Biochemist: How does a small protein grip a surface where oily side chains lie among lysines and glutamates, whose charges are costly to bury? That is the problem on this bacterial ribonuclease H.

The target is: MNTNQNTNLKEITMYTDGACSGNPGPGGYGVVMLYKGHRKELSAGFRDTTNNRMELLATIVGLETLKEKCNVNLYTDSQYVVNAIEKGWAKKWRANGWMRNKKEPALNPDLWERLLKLCEFHNVKFNWVKGHAGHPENERCDQLAVAAAKQPNLPLDVR

Our starting 65-residue minibinder is: EEEERRREARAFKRAAEEAKRSSSSGDRYSFSVEVGGMRINVTVTGGERFDFLDDFAAIARYPLR

This is the structural model for those sequences.
């Protein structure tokens, strides 16, 4: 736990997006990472996944490329991801054995577990952006995700 | 596990270096690596790399588990 922003940490800007046709169906993720004028784009596709899983995975993959603790400003159009983080739902699900309530399990606990651990290691601020509103880097992430989902011989999203 | 992660990281880095050498400017290059059943596509733009920040072994560890 680190409540003090450390100004010695590197500042990373990250945009993420997931795409999936059919839901479930073929999908992919796209990530744009920016640091001091440099840019890295990542993408991958899966033949049988969901939109929310690709939205989550995009944030996980982006953060996992960082080999040291960073200050990360992460932008996504996923209300699913941002709400679960900002409102504390994901942490509550983890604390409650990955149950939303007594009868229903939380969805995607495998991915949420990994994202929460990354958020405990890095200083991550999640920022929601409106999708389809012309945000260039968010739009690029969507293009990357869609293109990745169209690749041949895509792997399964093993849960 | 740790040794396999390091081997995958070296393979990923070699693919990146080869793609950079093959690019006409070295300022923008792309490559793909298949690790753990996942085909990861990477594009780098803008000159100076993220080398000191990158842990490609970590993303190679992302088969969806």
């Amino acid at each position: 736990m680190n409540t003090n922003q450390n100004t010695n940490l590197k500042e990373i800007t990250m945009y993420t997006d997931g795409a999936c046709s059919g839901n479930p169906g073929p999908g992919g993720y796209g990530v744009v990472m920016l640091y001091k004028g440099h840019r890295k784009e990542l993408s991958a596709g899966f033949r049988d996944t969901t939109n929310n899983r690709m939205e989550l995975l995009a944030t996980i993959v982006g953060l996992e490329t960082l080999k040291e603790k960073c200050n990360v400003n992460l932008y996504t159009d996923s209300q699913y991801v941002v709400n679960a983080i900002e409102k504390g739902w994901a942490k509550k699900w983890r604390a409650n054995g990955w149950m939303r309530n007594k009868k229903e399990p939380a969805l995607n606990p495998d991915l949420w577990e990994r994202l929460l651990k990354l958020c405990e290691f890095h200083n991550v601020k999640f920022n929601w952006v409106k999708g389809h509103a012309g945000h260039p880097e968010n739009e690029r992430c969507d293009q990357l995700a869609v293109a990745a989902a169209k690749q041949p011989n895509l792997p399964l999203d093993v849960r | 596990e740790e040794e396999e992660r390091r081997r995958e990281a070296r393979a990923f880095k070699r693919a990146a270096e080869e793609a950079k050498r093959s690019s006409s400017s070295g300022d923008r290059y792309s490559f793909s690596v298949e690790v753990g059943g996942m085909r990861i596509n990477v594009t780098v733009t803008g000159g100076e790399r993220f080398d000191f920040l990158d842990d490609f072994a970590a993303i190679a560890r992302y088969p969806l588990r």

Structural biologist: It has to cover the oily parts while leaving polar groups a partner or access to water. The structures and binding effects we discuss, however believable, are computed rather than measured.

Biochemist: Gain, loss or no change from N41A?

Structural biologist: A predicted loss. It removes an amide from the binder's second strand, but neither version docks reliably, so contacts offer no explanation.

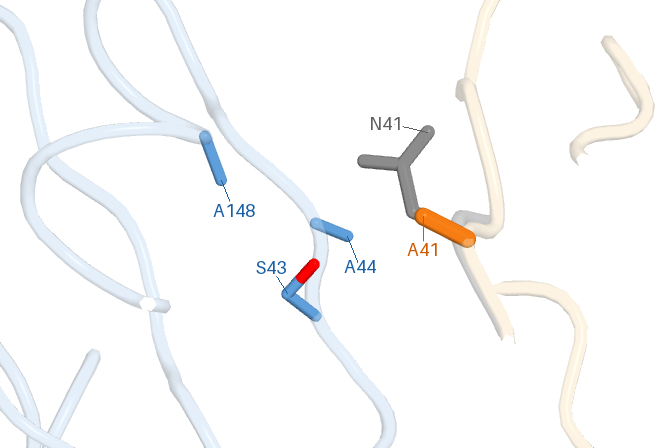
N41A near target S43, A44 and A148, with the old side chain gray, the new one orange and target residues blue. Throughout, dashed lines are the polar contacts of just the one model drawn; the text goes by what most predictions agree on, which may be fewer bonds.

Biochemist: What's the binding verdict on G47Q+L64Y?

Structural biologist: Unfavorable: weaker predicted binding. Both loop positions grow, and the binder's placement remains uncertain. The starting design stays our template, the best so far.

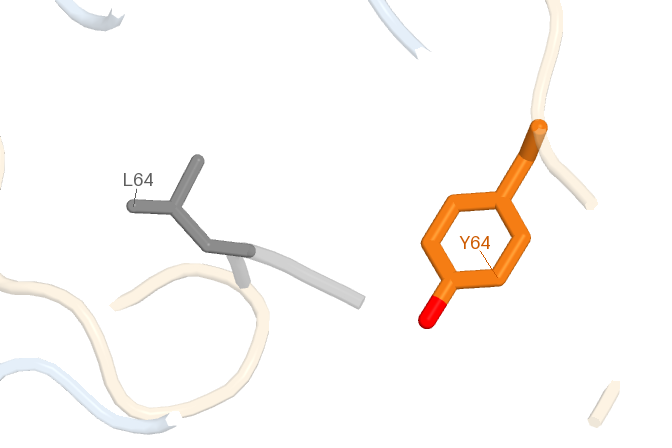
L64Y, with the old binder laid onto the new pose and no target residue close enough to draw.

Biochemist: Does L53P push affinity up or down?

Structural biologist: Up, in the prediction, and a credible binding arrangement appears. The loop proline nestles among target K10, I12, Y35, E68 and C70, and its backbone hydrogen-bonds to that of target K67. Its ring probably restrains the loop in a shape that fits. This becomes the template.

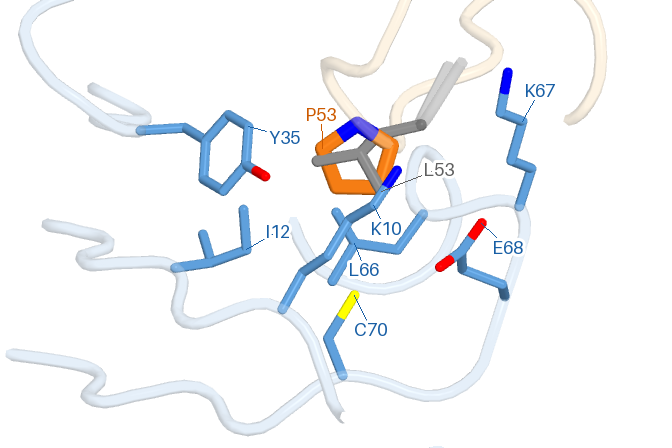
L53P among target K10, I12, Y35, K67, E68 and C70.

Biochemist: Gain, loss or no change from T45I?

Structural biologist: A predicted gain, which we keep. This second-strand position retains its backbone hydrogen bond and side-chain contact with target R39, and now reaches target E41 too. Isoleucine suits strands and plausibly covers the carbon stems of those charged residues better.

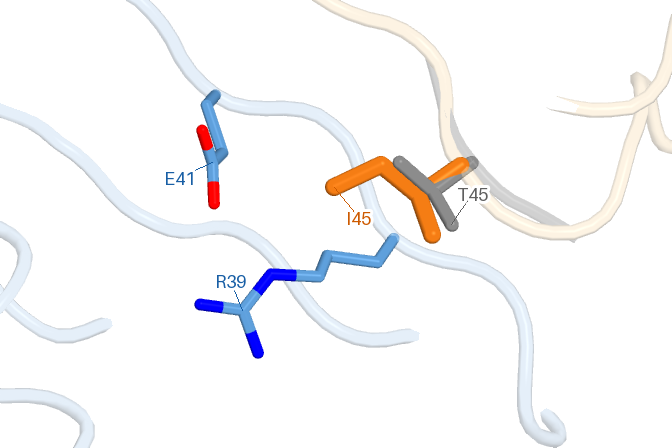
T45I beside target R39 and E41.

Biochemist: And the verdict on R39K+G47A+F52I+R61Y?

Structural biologist: Unfavorable: far weaker predicted binding, with no dependable docking. In the template, binder R39 hydrogen-bonds to the backbone of target P152 and N153, G47's backbone bonds to target H38, and F52 lies against target M33, Y35, H38 and K40. Binder R61 has no lasting contact. Shortening the arginine at 39 or losing the aromatic ring could hurt, but the effects are inseparable.

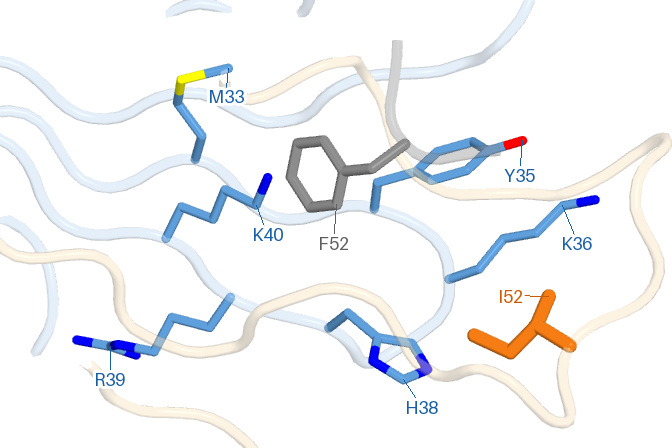
F52I, laid onto the earlier pose, near target M33, Y35, H38 and K40.

Biochemist: I'd welcome your opinion on whether E48D+I59H moves affinity up or down.

Structural biologist: Sharply down, as modelled, and the placement becomes uncertain. Binder E48 only brushes target H38, whereas I59, in the second helix, rests on target T65. That makes the polar histidine the likelier culprit, though this pair cannot prove it.

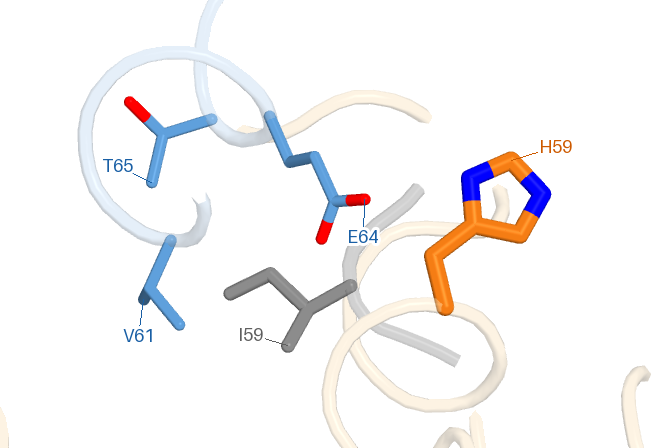
I59H near target V61, E64 and T65.

Biochemist: Gain, loss or no change from E1M?

Structural biologist: A large predicted loss, again without reliable docking. The binder's first residue has no persistent contact with the target, so the interface doesn't explain it.

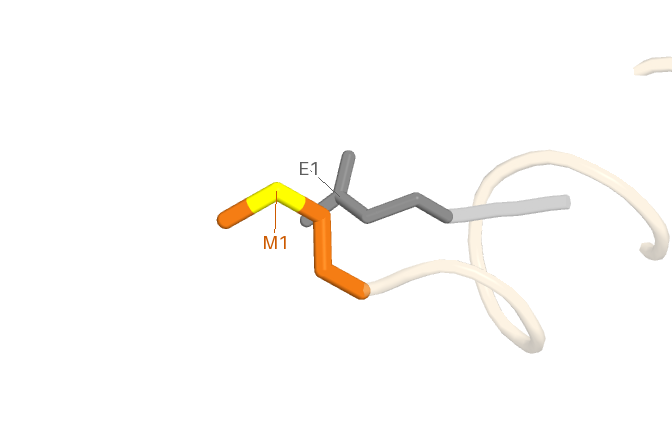
E1M, with no target residue close enough to draw.

Biochemist: What's the verdict on R39K+T43S+G47F+R61E?

Structural biologist: Unfavorable: much weaker computed binding, and no trustworthy arrangement. Besides revisiting binder positions 39, 47 and 61, this alters T43, whose backbone pairs with target E41. Serine favors strands less, and phenylalanine may crowd the glycine's turn, but no single mutation can be blamed.

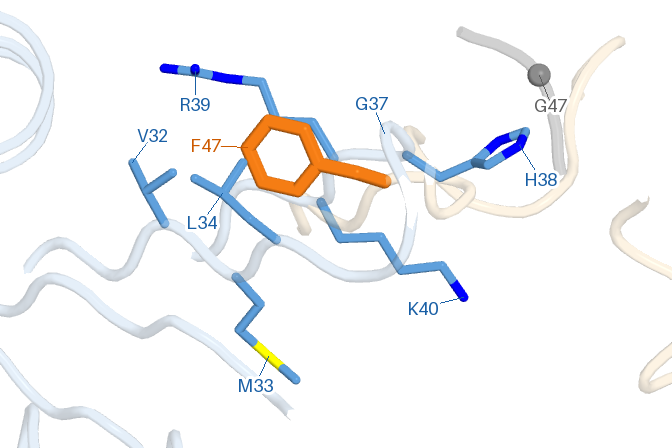
G47F, laid onto the earlier pose, near target G37, H38, R39 and K40.

Biochemist: Up or down with E48D alone?

Structural biologist: Neither direction, the prediction suggests. Both acids merely graze target H38, which points further toward I59H in the earlier pair. The template still carries just L53P+T45I.

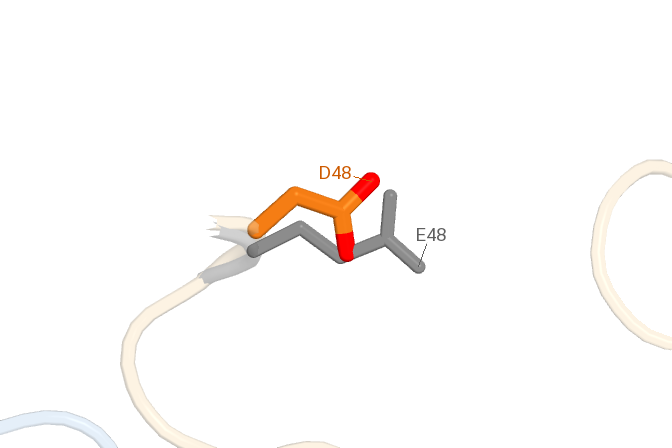
E48D, with no target residue near enough to show.

Biochemist: Gain, loss or no change from I40L+R49D+D54A+F56P?

Structural biologist: A large predicted gain, and our new template. Binder R49 sat close to the similarly charged target K36; aspartate removes that repulsion and hydrogen-bonds to target H38. A54 gives up a salt bridge to target K40, but bonds to it through the backbone, stays against target T65 and adds target M33. P56, in the second helix, keeps target L42 while releasing T65. L40 skims the same surface as before.

Biochemist: Which mutation deserves the credit?

Structural biologist: None is isolated, and their neighbors adjust too. Binder D51 gains a salt bridge with target K10, and F52 reaches target I12 and K67, while V44 and P53 each shed a contact. My inference is that the loop now matches the surface better in charge and shape.

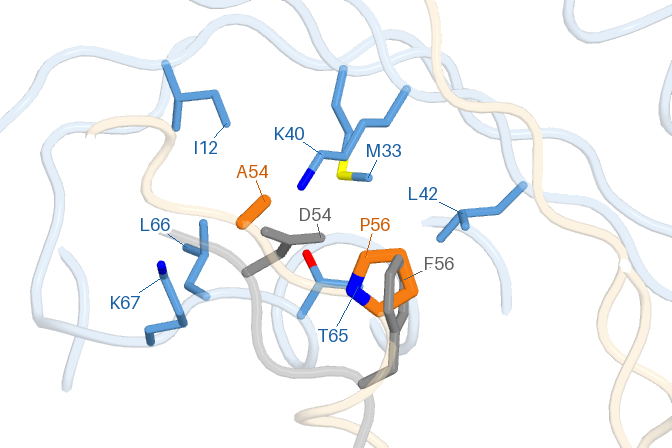
D54A+F56P near target M33, K40, L42 and T65.

Biochemist: What's the binding verdict on I59H by itself?

Structural biologist: Unfavorable: far weaker predicted binding. Isoleucine lies against target E64 and T65, while histidine hardly reaches E64. The binder shifts, gaining some contacts but losing D51's bonds to target K10 and I45's contact with target E41. A flat, polar ring seems a poor substitute for this branched hydrocarbon.

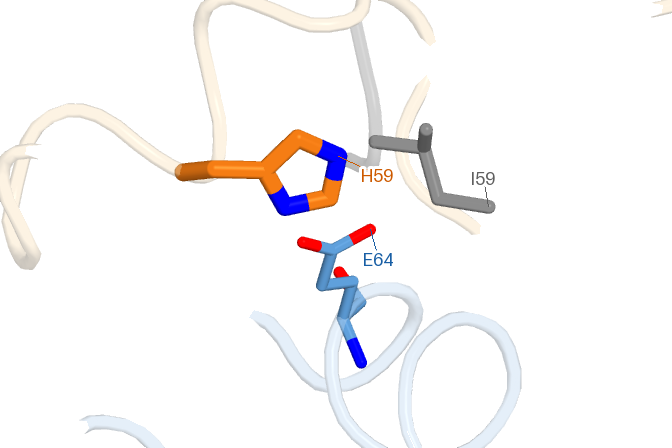
I59H near target E64, with the old binder laid onto the new pose.

Biochemist: Does P53L+I59M raise or lower affinity?

Structural biologist: It lowers the predicted affinity. Methionine preserves the contacts with target E64 and T65. Leucine, however, only skims the surface and lacks proline's backbone bond to target K67, and binder D51 again lets go of target K10. I suspect position 53, although both changed.

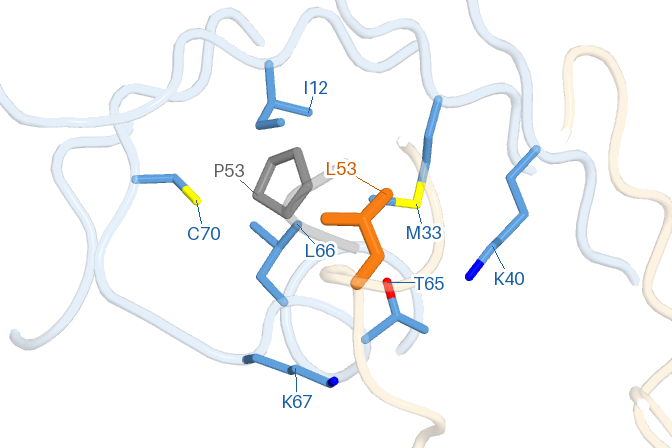
P53L near target I12, K40, T65, L66 and K67.

Biochemist: Gain, loss or no change from E48D on this template?

Structural biologist: No predicted change. Glutamate has no consistent partner and aspartate just brushes target H38, so we leave the template alone.

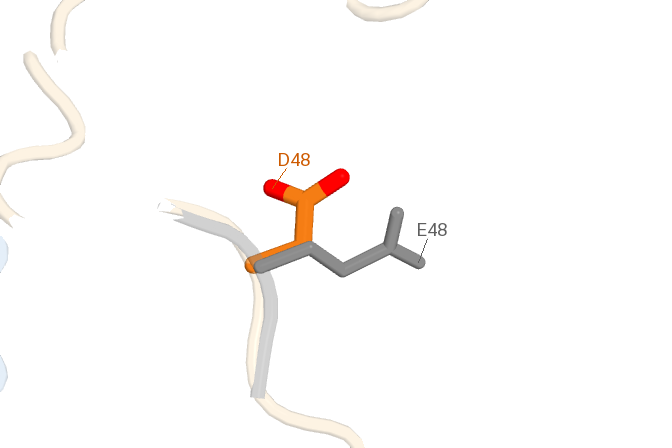
E48D, with no target residue within drawing range.

Biochemist: And the verdict on G37P+R65Y?

Structural biologist: Unfavorable: much weaker modelled binding. Proline trades glancing contacts with target F46 and P155 for contact with V158. Tyrosine escapes repulsion from target R114 but forfeits a salt bridge with target E64, and scarcely meets K117. Binder D51 also loses target Y35. Either a stiffened loop or the missing charge could be responsible.

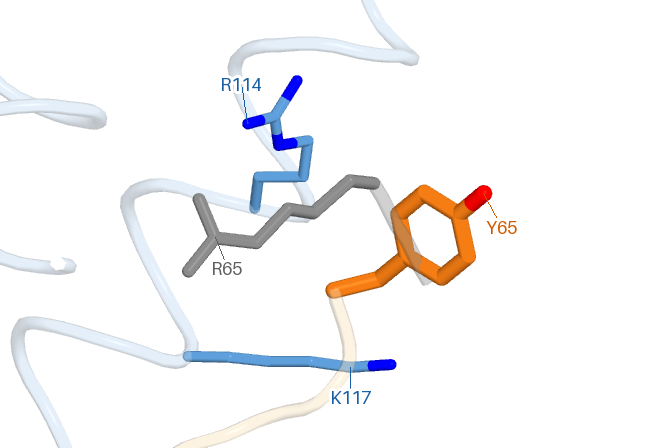
R65Y, with the old binder laid onto the new pose, near target R114 and K117.

Biochemist: Your opinion on D49L+F52L: affinity up or down?

Structural biologist: Far down, by prediction, with no convincing placement. Leucine cannot reproduce D49's side-chain hydrogen bonding to target H38. It is also smaller than F52, which spans target I12, M33, Y35, H38, R39 and K40. Either loss might unseat the loop.

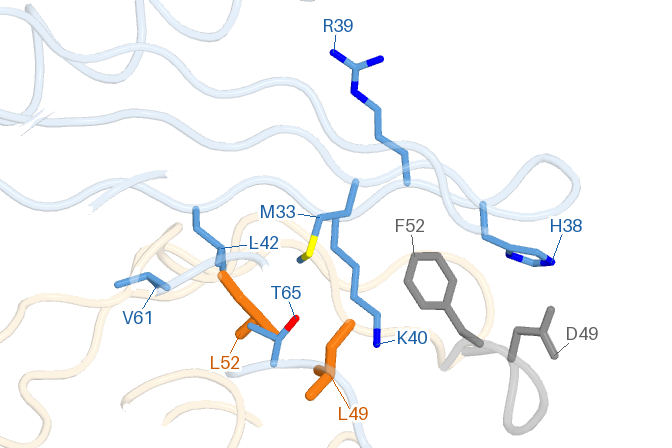
D49L+F52L, laid onto the earlier pose, near target M33, H38, R39 and K40.

Biochemist: Gain, loss or no change from E8F+A57L?

Structural biologist: A predicted gain, so this candidate becomes the template. The positions lie in the binder's first and second helices, and neither holds a target contact before or after. Elsewhere, binder R61 gains hydrogen bonds to the backbone of target E64 and L66, while M38 leaves target Y29, A44 and F46. Larger hydrophobic residues may settle the helices differently, but that is conjecture.

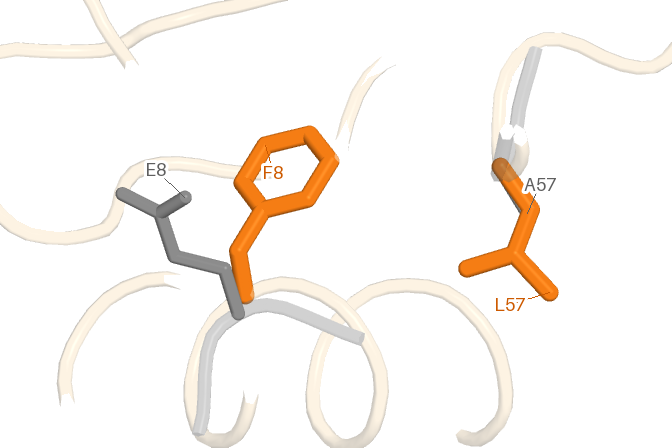
E8F+A57L, with no target residue close enough to draw.

Biochemist: What's the binding verdict on L40I+I59H?

Structural biologist: Unfavorable: far weaker predicted binding. Position 40 stays in light contact around target Y29 and S43, but histidine abandons target E64 and T65. The binder moves, breaking the hydrogen bonds from its R39 to target N153 and its D49 to target H38. The histidine's earlier behavior could account for this.

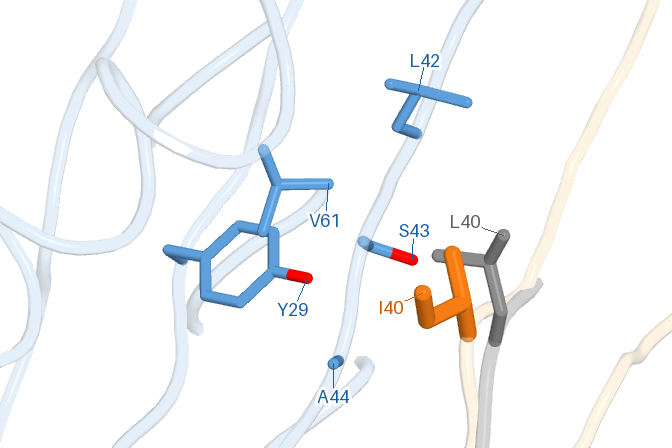
L40I near target Y29, L42, S43, A44 and V61.

Biochemist: Which way does A11L+I59H push affinity?

Structural biologist: Steeply down, as computed. Position 11, in the first helix, stays clear of the target. Histidine again only grazes target E64, and the preceding loop loosens: binder F52 and D55 lose contacts with target K67, and A54 with target T65.

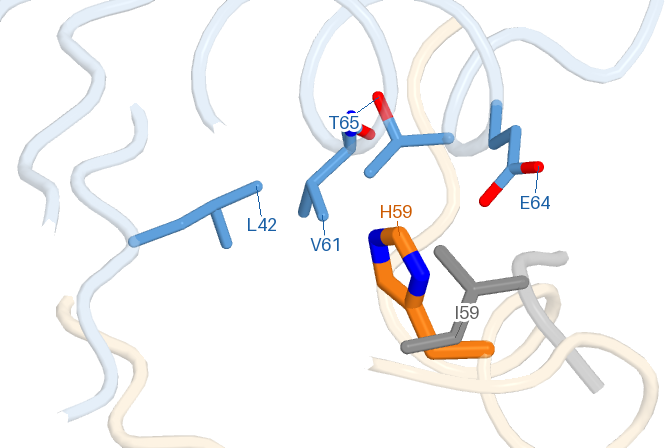
I59H near target L42, V61, E64 and T65.

Biochemist: Gain, loss or no change from E48D now?

Structural biologist: No change is predicted. A faint contact with target H38 disappears, apparently without cost, and the template stands.

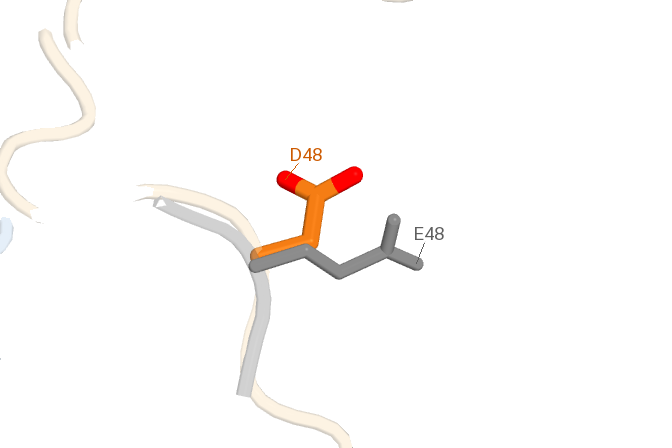
E48D, with no target residue close enough to appear.

Biochemist: So which design is best overall?

Structural biologist: The one carrying E8F+I40L+T45I+R49D+L53P+D54A+F56P+A57L. It is predicted to bind far better than the start, with a confidently modelled interface.

Its sequence is: EEEERRRFARAFKRAAEEAKRSSSSGDRYSFSVEVGGMRLNVTVIGGEDFDFPADPLAIARYPLR

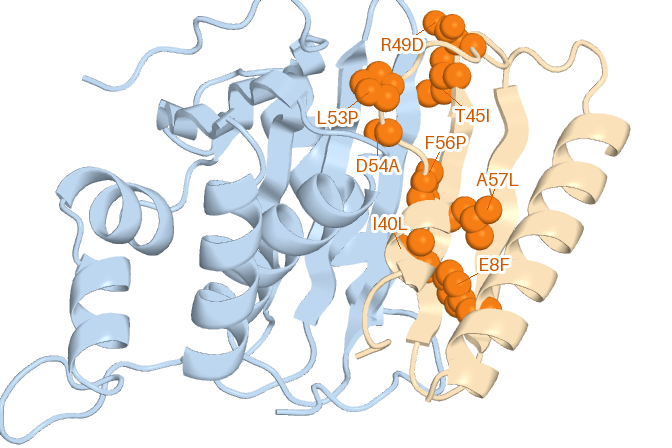
The whole final complex, with the target pale blue, the binder pale orange and side chains that differ from the start as orange spheres.

Biochemist: What does this target want from a binder?

Structural biologist: The predictions favor a strand that pairs with the target's, backbone to backbone: binder N41, T43 and I45 opposite target S43, E41 and R39, with isoleucine preferred over threonine at 45. Binder R39 adds hydrogen bonds to the backbone of target P152 and N153.

They also favor a closely fitted loop, with aromatic F52 and rigid P53 against the patch around target I12 and Y35, and small A54 beside target M33. Acids suit its rim, binder D49 meeting target H38 and D51 meeting target K10 and K36. In the following helix, hydrophobic I59 covers target E64 and T65 while R61 bonds to nearby backbone. Position 48 accepts either acid.

The clearest things to avoid are histidine at binder position 59 and losing the proline at 53. Methionine at position 1 also fares badly, for unclear reasons. Be wary of positive charge beside target K36, or of replacing binder R39, G47 or F52, though that evidence comes only from combined mutations.